# Replacements in a Minibinder Against a VOC Family Protein

The target is a VOC family protein from Actinomycetes.

Target sequence: MARLHDIVIDCARPAVTARFWAAALDGYAVAPYDDAELARLRALGIAGPEDDPTVLVEPRGVGPRLWCRLVPEPKRTRNRLHLDLVSPAPP

Starting binder sequence: MDELDRAILDVLKEEPSSESVEAAITIVLRRYQGIDPRVERFLREMGPRVDLRYDEDGYVTGIGFEREEDFRESKRRLIEILEERLRQ

This is the structural model for those sequences.
């Protein structure tokens, strides 16, 4: 029996997409950019977190990690996987 | 509160057709369903053209698009709504 470990989200703007999912999903946050992560970006010639081609959104608790990965080509066909979401209705 | 609406607005403006954009649209619709008359108008006018999914209480849980023009129109409408809400 498998467990859902990561969901990879191909996107045009990884930092923007990551901030959306972190804000939208309870218990998720963009992984912090510590010294090791900033060194990784420098080694790749990336100016900073806003230009990171692979941004991680991680759960505080149980749940899959979300990887927002740069794919510059526009999608050509309709979406084939849909994520339906619930949240408390407004008061 | 404004943080989520801002993040949604950014993804609607900067991502093309994607599952993230569908989720962003869903969240806006669900948050303001029964509250913002422009969202109620969206549901009334776009509902026959798009695949809206609902929970047991009648609140939006998802949206899908068959036609690219409906996707673009939905983004345009929701960007306008969010920009106005954030101005207030």
């Amino acid at each position: 029996m498998a467990r859902l470990h990561d969901i990879v989200i191909d996107c045009a703007r990884p930092a923007v997409t990551a901030r959306f999912w972190a804000a939208a999903l309870d218990g998720y946050a963009v992984a912090p950019y510590d010294d090791a992560e900033l060194a990784r970006l420098r080694a790749l010639g990336i100016a900073g977190p806003e230009d990171d081609p692979t941004v991680l959104v991680e759960p505080r608790g149980v749940g899959p990690r979300l990887w927002c990965r740069l794919v510059p080509e526009p999608k050509r066909t309709r979406n084939r996987l849909h994520l339906d979401l619930v949240s408390p209705a407004p008061p | 509160m404004d943080e989520l609406d801002r993040a949604i607005l950014d993804v609607l403006k900067e991502e093309p057709s994607s599952e993230s954009v569908e989720a962003a649209i869903t969240i806006v619709l669900r948050r303001y369903q029964g509250i913002d008359p422009r969202v109620e108008r969206f549901l009334r006018e776009m509902g026959p053209r798009v695949d809206l999914r609902y929970d047991e209480d009648g609140y939006v849980t998802g949206i899908g698009f068959e036609r690219e023009e409906d996707f673009r129109e939905s983004k345009r409408r929701l960007i306008e709504i969010l920009e106005e809400r954030l101005r207030q």

Nothing here is measured in a laboratory: every structure and outcome is a computed prediction.

## Glutamate 19 to phenylalanine

Replacing the binder's glutamate 19 with phenylalanine is evaluated for its effect on binding, and the prediction is favorable. In helix 2, Glu19 rests against target Asn79, whereas Phe19 reaches target Ile9, Trp21 and Leu83. These nonpolar side chains probably suit an aromatic ring better than a carboxylate, which is costly to remove from water. This mutant becomes the current lead.

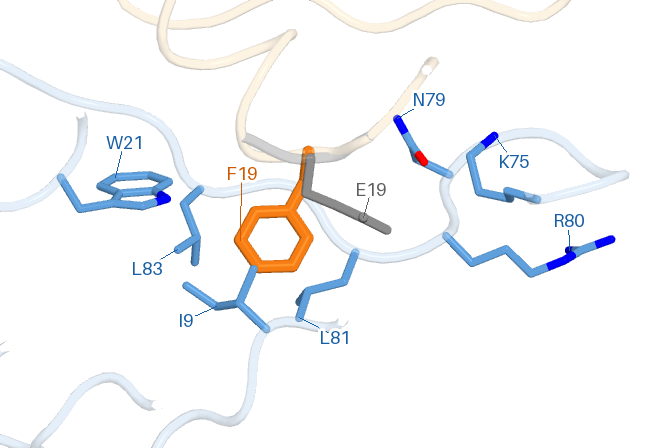
Glutamate 19 (gray) to phenylalanine (orange), with target residues in blue, including Ile9, Trp21, Asn79 and Leu83. In every panel, a dashed line is a polar contact in that particular model; the text follows the consensus of the predictions, so the two can differ.

## Serine 17 to arginine

Serine 17 to arginine, applied to the current lead, is predicted to yield a much looser binder. The backbone of this loop serine hydrogen-bonds to target Lys75; arginine instead puts a positive charge near that lysine. Farther away, binder Arg30 leaves target Val86, and binder Thr61 loses its backbone hydrogen bond to target Leu85. Repulsion may contribute, but the distant losses suggest a wider change in fit.

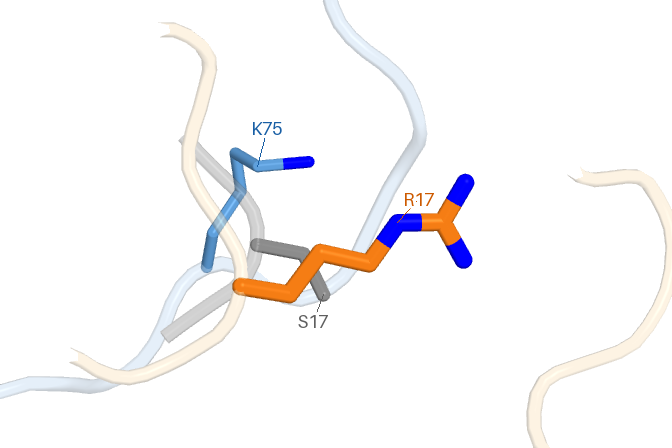
Serine 17 to arginine, beside target Lys75.

## Valine 11 to leucine, phenylalanine 19 to isoleucine, glutamate 22 to leucine

Swapping in leucine 11, isoleucine 19 and leucine 22 is expected to leave the binder weaker than the current lead. In helix 1, Leu11 adds target Thr17 to valine's partners, Val16 and Phe20. In helix 2, however, Ile19 loses target Ile9 and Trp21, and Leu22 cannot make glutamate's hydrogen bonds to target Asn79 and His82. The helix 2 losses are plausible causes, although this mutant cannot separate the replacements.

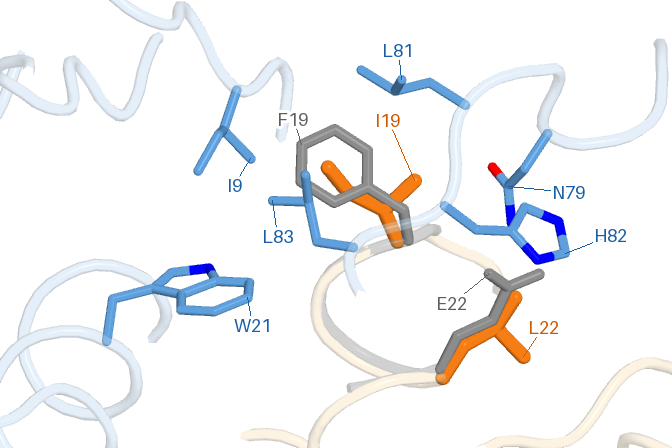
Phenylalanine 19 to isoleucine and glutamate 22 to leucine, with target Ile9, Trp21, Asn79, His82 and Leu83.

## Glutamate 15 to tryptophan

Glutamate 15 to tryptophan: a worse binder, by prediction. From the loop after helix 1, Glu15 hydrogen-bonds to target Thr17 and to the backbone of target Ala12 and Arg13. Tryptophan gives up this network and lies against target Pro74, while binder Glu14 loses its salt bridge to target Arg13. The new packing apparently cannot repay the lost polar contacts.

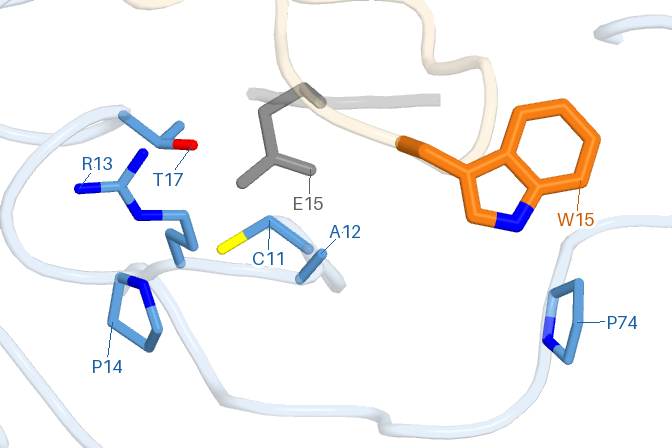
Glutamate 15 to tryptophan, with target Ala12, Arg13, Thr17 and Pro74.

## Glutamate 22 to leucine

Glutamate 22 to leucine is evaluated alone, and the computed effect on binding is unfavorable. Leucine touches target His82, but the hydrogen bonds to that residue and to target Asn79 disappear, as does the backbone bond from binder Ser18 to the same asparagine. This part of the target seems to need a polar partner.

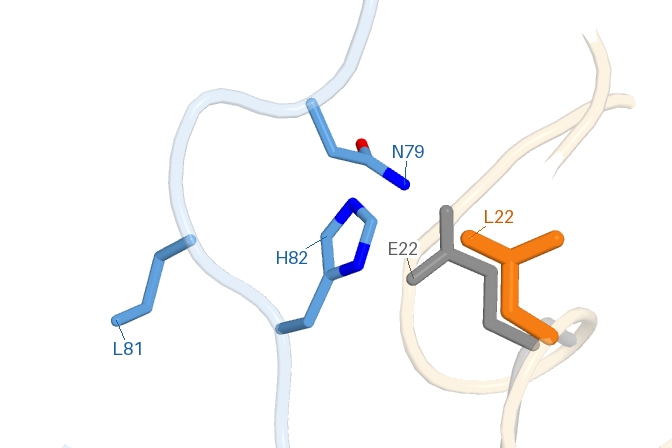
Glutamate 22 to leucine, near target Asn79, Leu81 and His82.

## Glutamate 15 to valine

Glutamate 15 to valine yields a binder modelled as far looser than the current lead. Valine only grazes target Arg13, Val16 and Thr17, and its side chain cannot hydrogen-bond. Since both a small and a large hydrophobic residue do poorly here, the likely requirement is glutamate's ability to accept hydrogen bonds.

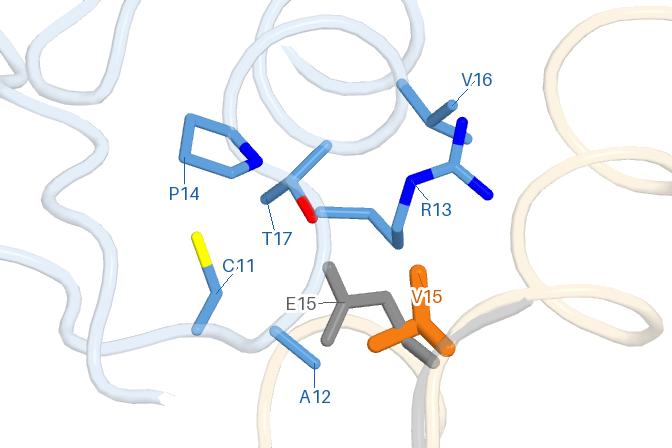
Glutamate 15 to valine, with target Ala12, Arg13, Val16 and Thr17.

## Isoleucine 8 to alanine, serine 17 to arginine

Swapping in alanine 8 and arginine 17 is predicted to weaken binding. In helix 1, Ala8 still meets target Phe20, now joined by binder Ala7, but offers less nonpolar surface than isoleucine. Arg17 lies against target Arg78, without serine's backbone bond to target Lys75. Either replacement could be responsible.

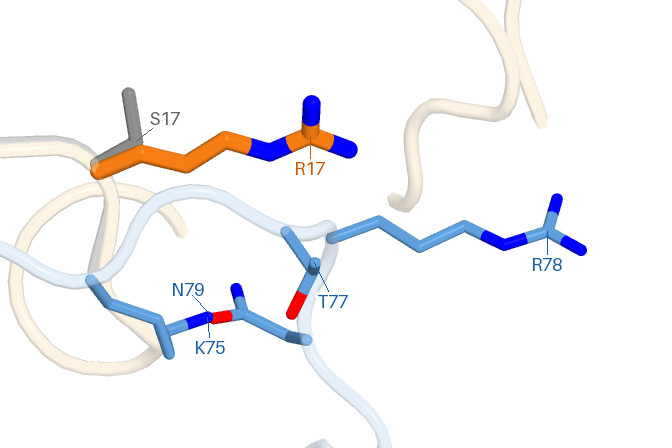
Serine 17 to arginine, with target Lys75, Thr77, Arg78 and Asn79.

## Leucine 4 to glycine, alanine 23 to arginine

Leucine 4 to glycine with alanine 23 to arginine: lower predicted affinity. In helix 1, Leu4 covers target Ala23 and Ala24, contact that glycine almost entirely forfeits. In helix 2, binder Arg23 keeps target Phe20 and Trp21 and hydrogen-bonds to the backbone of target Leu83, but binder Ile27 loses target Leu85. Glycine may loosen its helix, and arginine may crowd a nonpolar site; their shares are unknown.

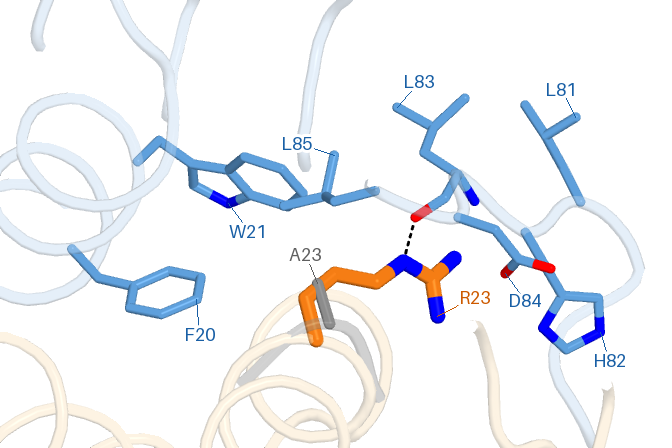
Alanine 23 to arginine, with target Phe20, Trp21, Leu83 and Leu85.

## Glutamate 22 to alanine, threonine 61 to glutamate

Glutamate 22 to alanine and threonine 61 to glutamate are evaluated together, and the prediction is unfavorable. Neither new residue holds a stable contact with the target. Position 22 loses its hydrogen bonds to target Asn79 and His82, and position 61, in strand 2, loses its backbone pairing with target Leu85. Both losses may matter.

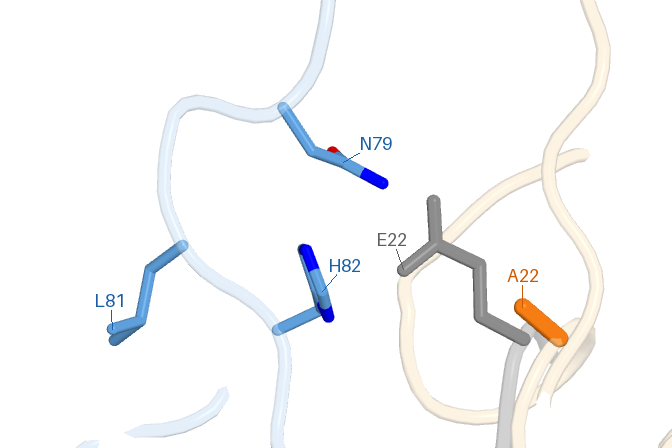
Glutamate 22 to alanine, near target Asn79, Leu81 and His82.

## Glutamate 22 to leucine, threonine 61 to glutamate

Glutamate 22 to leucine and threonine 61 to glutamate, applied together, are expected to yield a looser binder. Leu22 only brushes target Asn79, and Glu61 again finds no lasting partner. Because leucine 22 is unfavorable alone, this mutant says little about glutamate 61 itself.

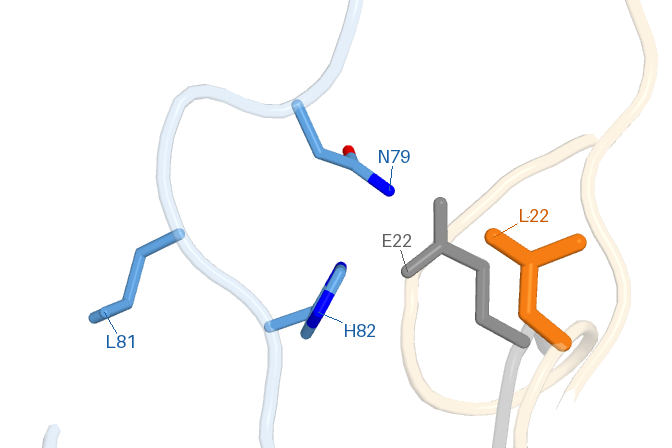
Glutamate 22 to leucine, with target Asn79, Leu81 and His82.

## Phenylalanine 19 to tyrosine

Swapping in tyrosine for phenylalanine 19 leaves the binder weaker in the prediction. Tyrosine gains a hydrogen bond to the backbone of target Leu83 but loses target Ile9. Nearby, binder Glu22 exchanges its hydrogen bond to target His82 for a salt bridge with target Lys75. Accommodating the hydroxyl may disturb the site more than the new bonds are worth.

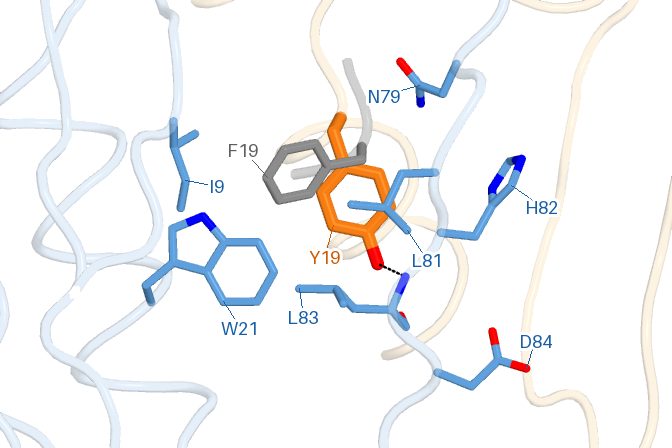
Phenylalanine 19 to tyrosine, with target Ile9, Trp21, His82 and Leu83.

## Alanine 24 to asparagine

Alanine 24 to asparagine: a far worse binder, as computed. Both residues sit against target Phe20 from helix 2, and the modest contact changes elsewhere do not explain so large a drop. Possibly a bigger, polar side chain fits badly in the space beside the ring.

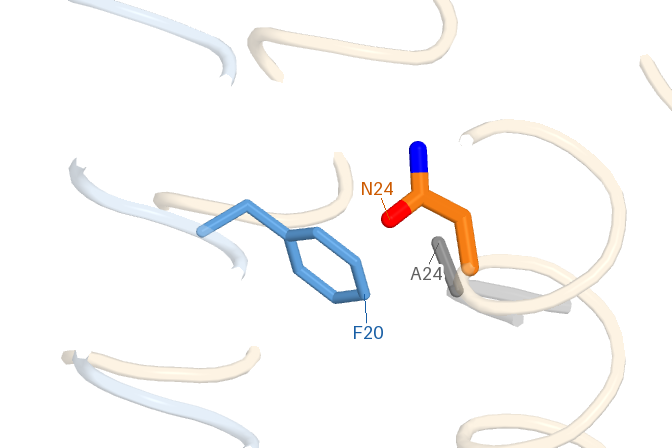
Alanine 24 to asparagine, beside target Phe20.

## Valine 11 to leucine, isoleucine 27 to valine

Valine 11 to leucine is evaluated with isoleucine 27 to valine, and the predicted effect is favorable. The longer Leu11 reaches target Thr17 as well as Val16 and Phe20. In helix 2, the shorter Val27 keeps target Phe20 but gives up target Ala24 and Leu85. The pair may fit better around target Phe20, though neither can be credited alone. Both replacements enter the current lead.

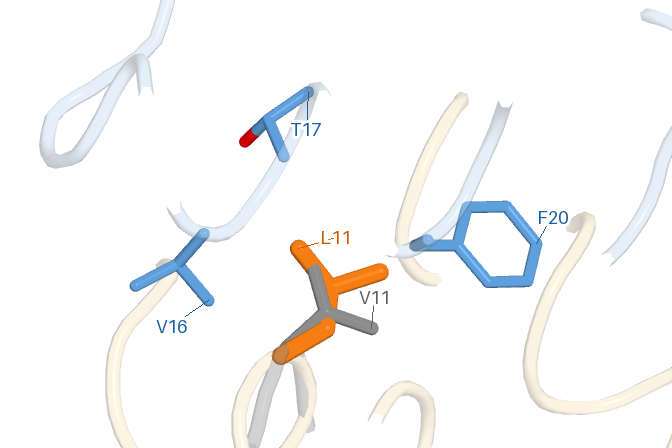
Valine 11 to leucine, with target Val16, Thr17 and Phe20.

## Aspartate 5 to glutamate, phenylalanine 19 to isoleucine, glutamate 22 to leucine

Glutamate 5, isoleucine 19 and leucine 22, placed in the current lead, yield a looser binder in the model. Position 5, in helix 1, has no persistent target contact before or after. Ile19 retains target Ile9 and Leu83 but loses Trp21, while Leu22 touches target Asn79 without hydrogen bonding. The result agrees with the earlier leucine 22 mutants and leaves isoleucine's own effect unresolved.

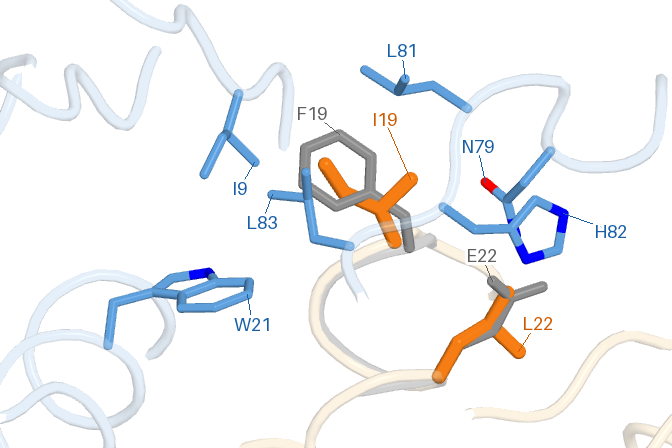
Phenylalanine 19 to isoleucine and glutamate 22 to leucine, near target Ile9, Trp21, Asn79 and Leu83.

## Serine 17 to arginine, threonine 61 to valine, glutamate 66 to aspartate

Swapping in arginine 17, valine 61 and aspartate 66 is predicted to leave the binder stronger. Arg17 still brings like charge near target Lys75, but now also lies against it and pairs with it backbone to backbone. Val61 trades threonine's backbone bond with target Leu85 for contact with target Asp84. In a binder loop, Asp66 forms a salt bridge with target Arg78, which Glu66 scarcely reaches.

Arginine 17 alone is strongly unfavorable in an earlier lead, so its effect may depend on context, or its companions may outweigh it. All three replacements enter the current lead.

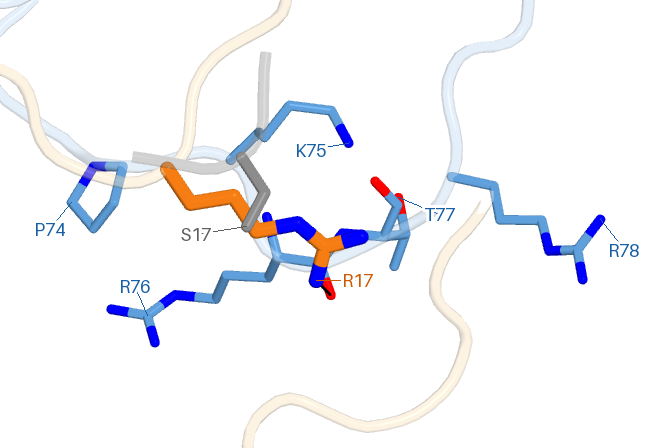
Serine 17 to arginine, with target Pro74, Lys75 and Arg78.

## Phenylalanine 19 to lysine

Phenylalanine 19 to lysine: much worse predicted binding. Lysine loses the ring's contacts with target Trp21 and Leu83 and merely skims target Asn79, Leu81 and His82. Binder Arg17 also loses its backbone bond to target Lys75. As with the original glutamate, a charge seems ill suited to this nonpolar patch.

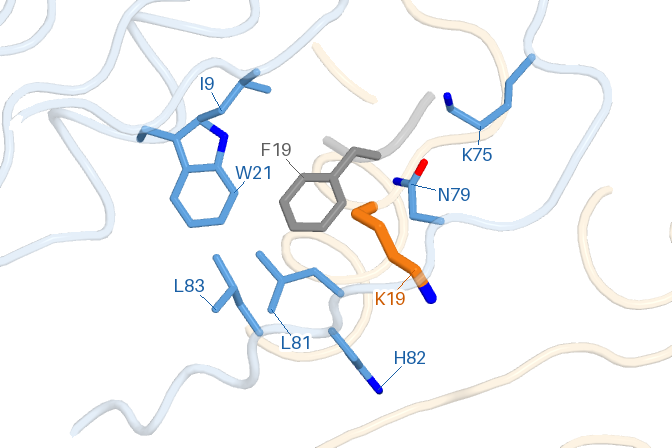
Phenylalanine 19 to lysine, with target Trp21, Asn79, Leu81, His82 and Leu83.

## The final design

The best design carries leucine 11, arginine 17, phenylalanine 19, valine 27, valine 61 and aspartate 66. It is predicted to bind far better than the starting design, and its interface is modelled with confidence.

Final binder sequence: MDELDRAILDLLKEEPRSFSVEAAITVVLRRYQGIDPRVERFLREMGPRVDLRYDEDGYVVGIGFDREEDFRESKRRLIEILEERLRQ

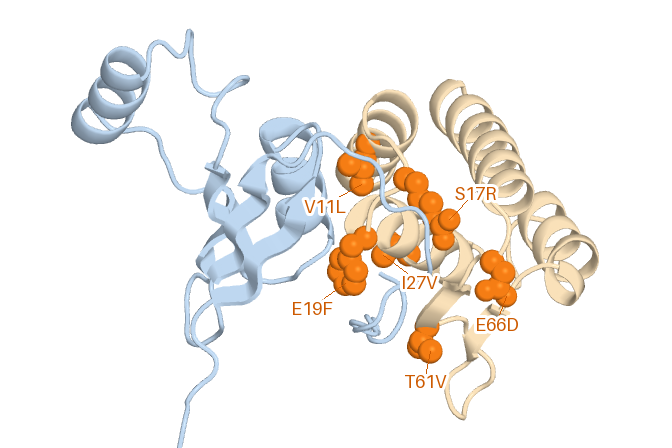
The whole final complex, with the target pale blue, the binder pale orange and side chains that differ from the start as orange spheres.

## What this target wants from a binder

The predictions favor a nonpolar center around target Phe20 and Trp21. Binder Ile8, Leu11, Ala23, Ala24 and Val27 surround the phenylalanine, with binder Leu4 covering the target alanines nearby. At binder position 19, against target Trp21 and Leu83, phenylalanine is the best residue tried and the only gain isolated to one replacement.

Around this center, they favor acidic side chains. Binder Glu15 hydrogen-bonds to the backbone of target Ala12 and Arg13. Binder Glu22 bonds to target Asn79 and His82 at first, and to target Lys75 in the final design. Further salt bridges, none tested alone, join binder Glu14 to target Arg13, binder Asp51 and Asp66 to target Arg78, and, with the charges reversed, binder Arg53 to target Asp84.

In the binder, the predictions argue against a charge or hydroxyl at position 19, hydrophobic residues at 15 or 22, and asparagine at 24. They support arginine 17 only in the combination that includes valine 61 and aspartate 66.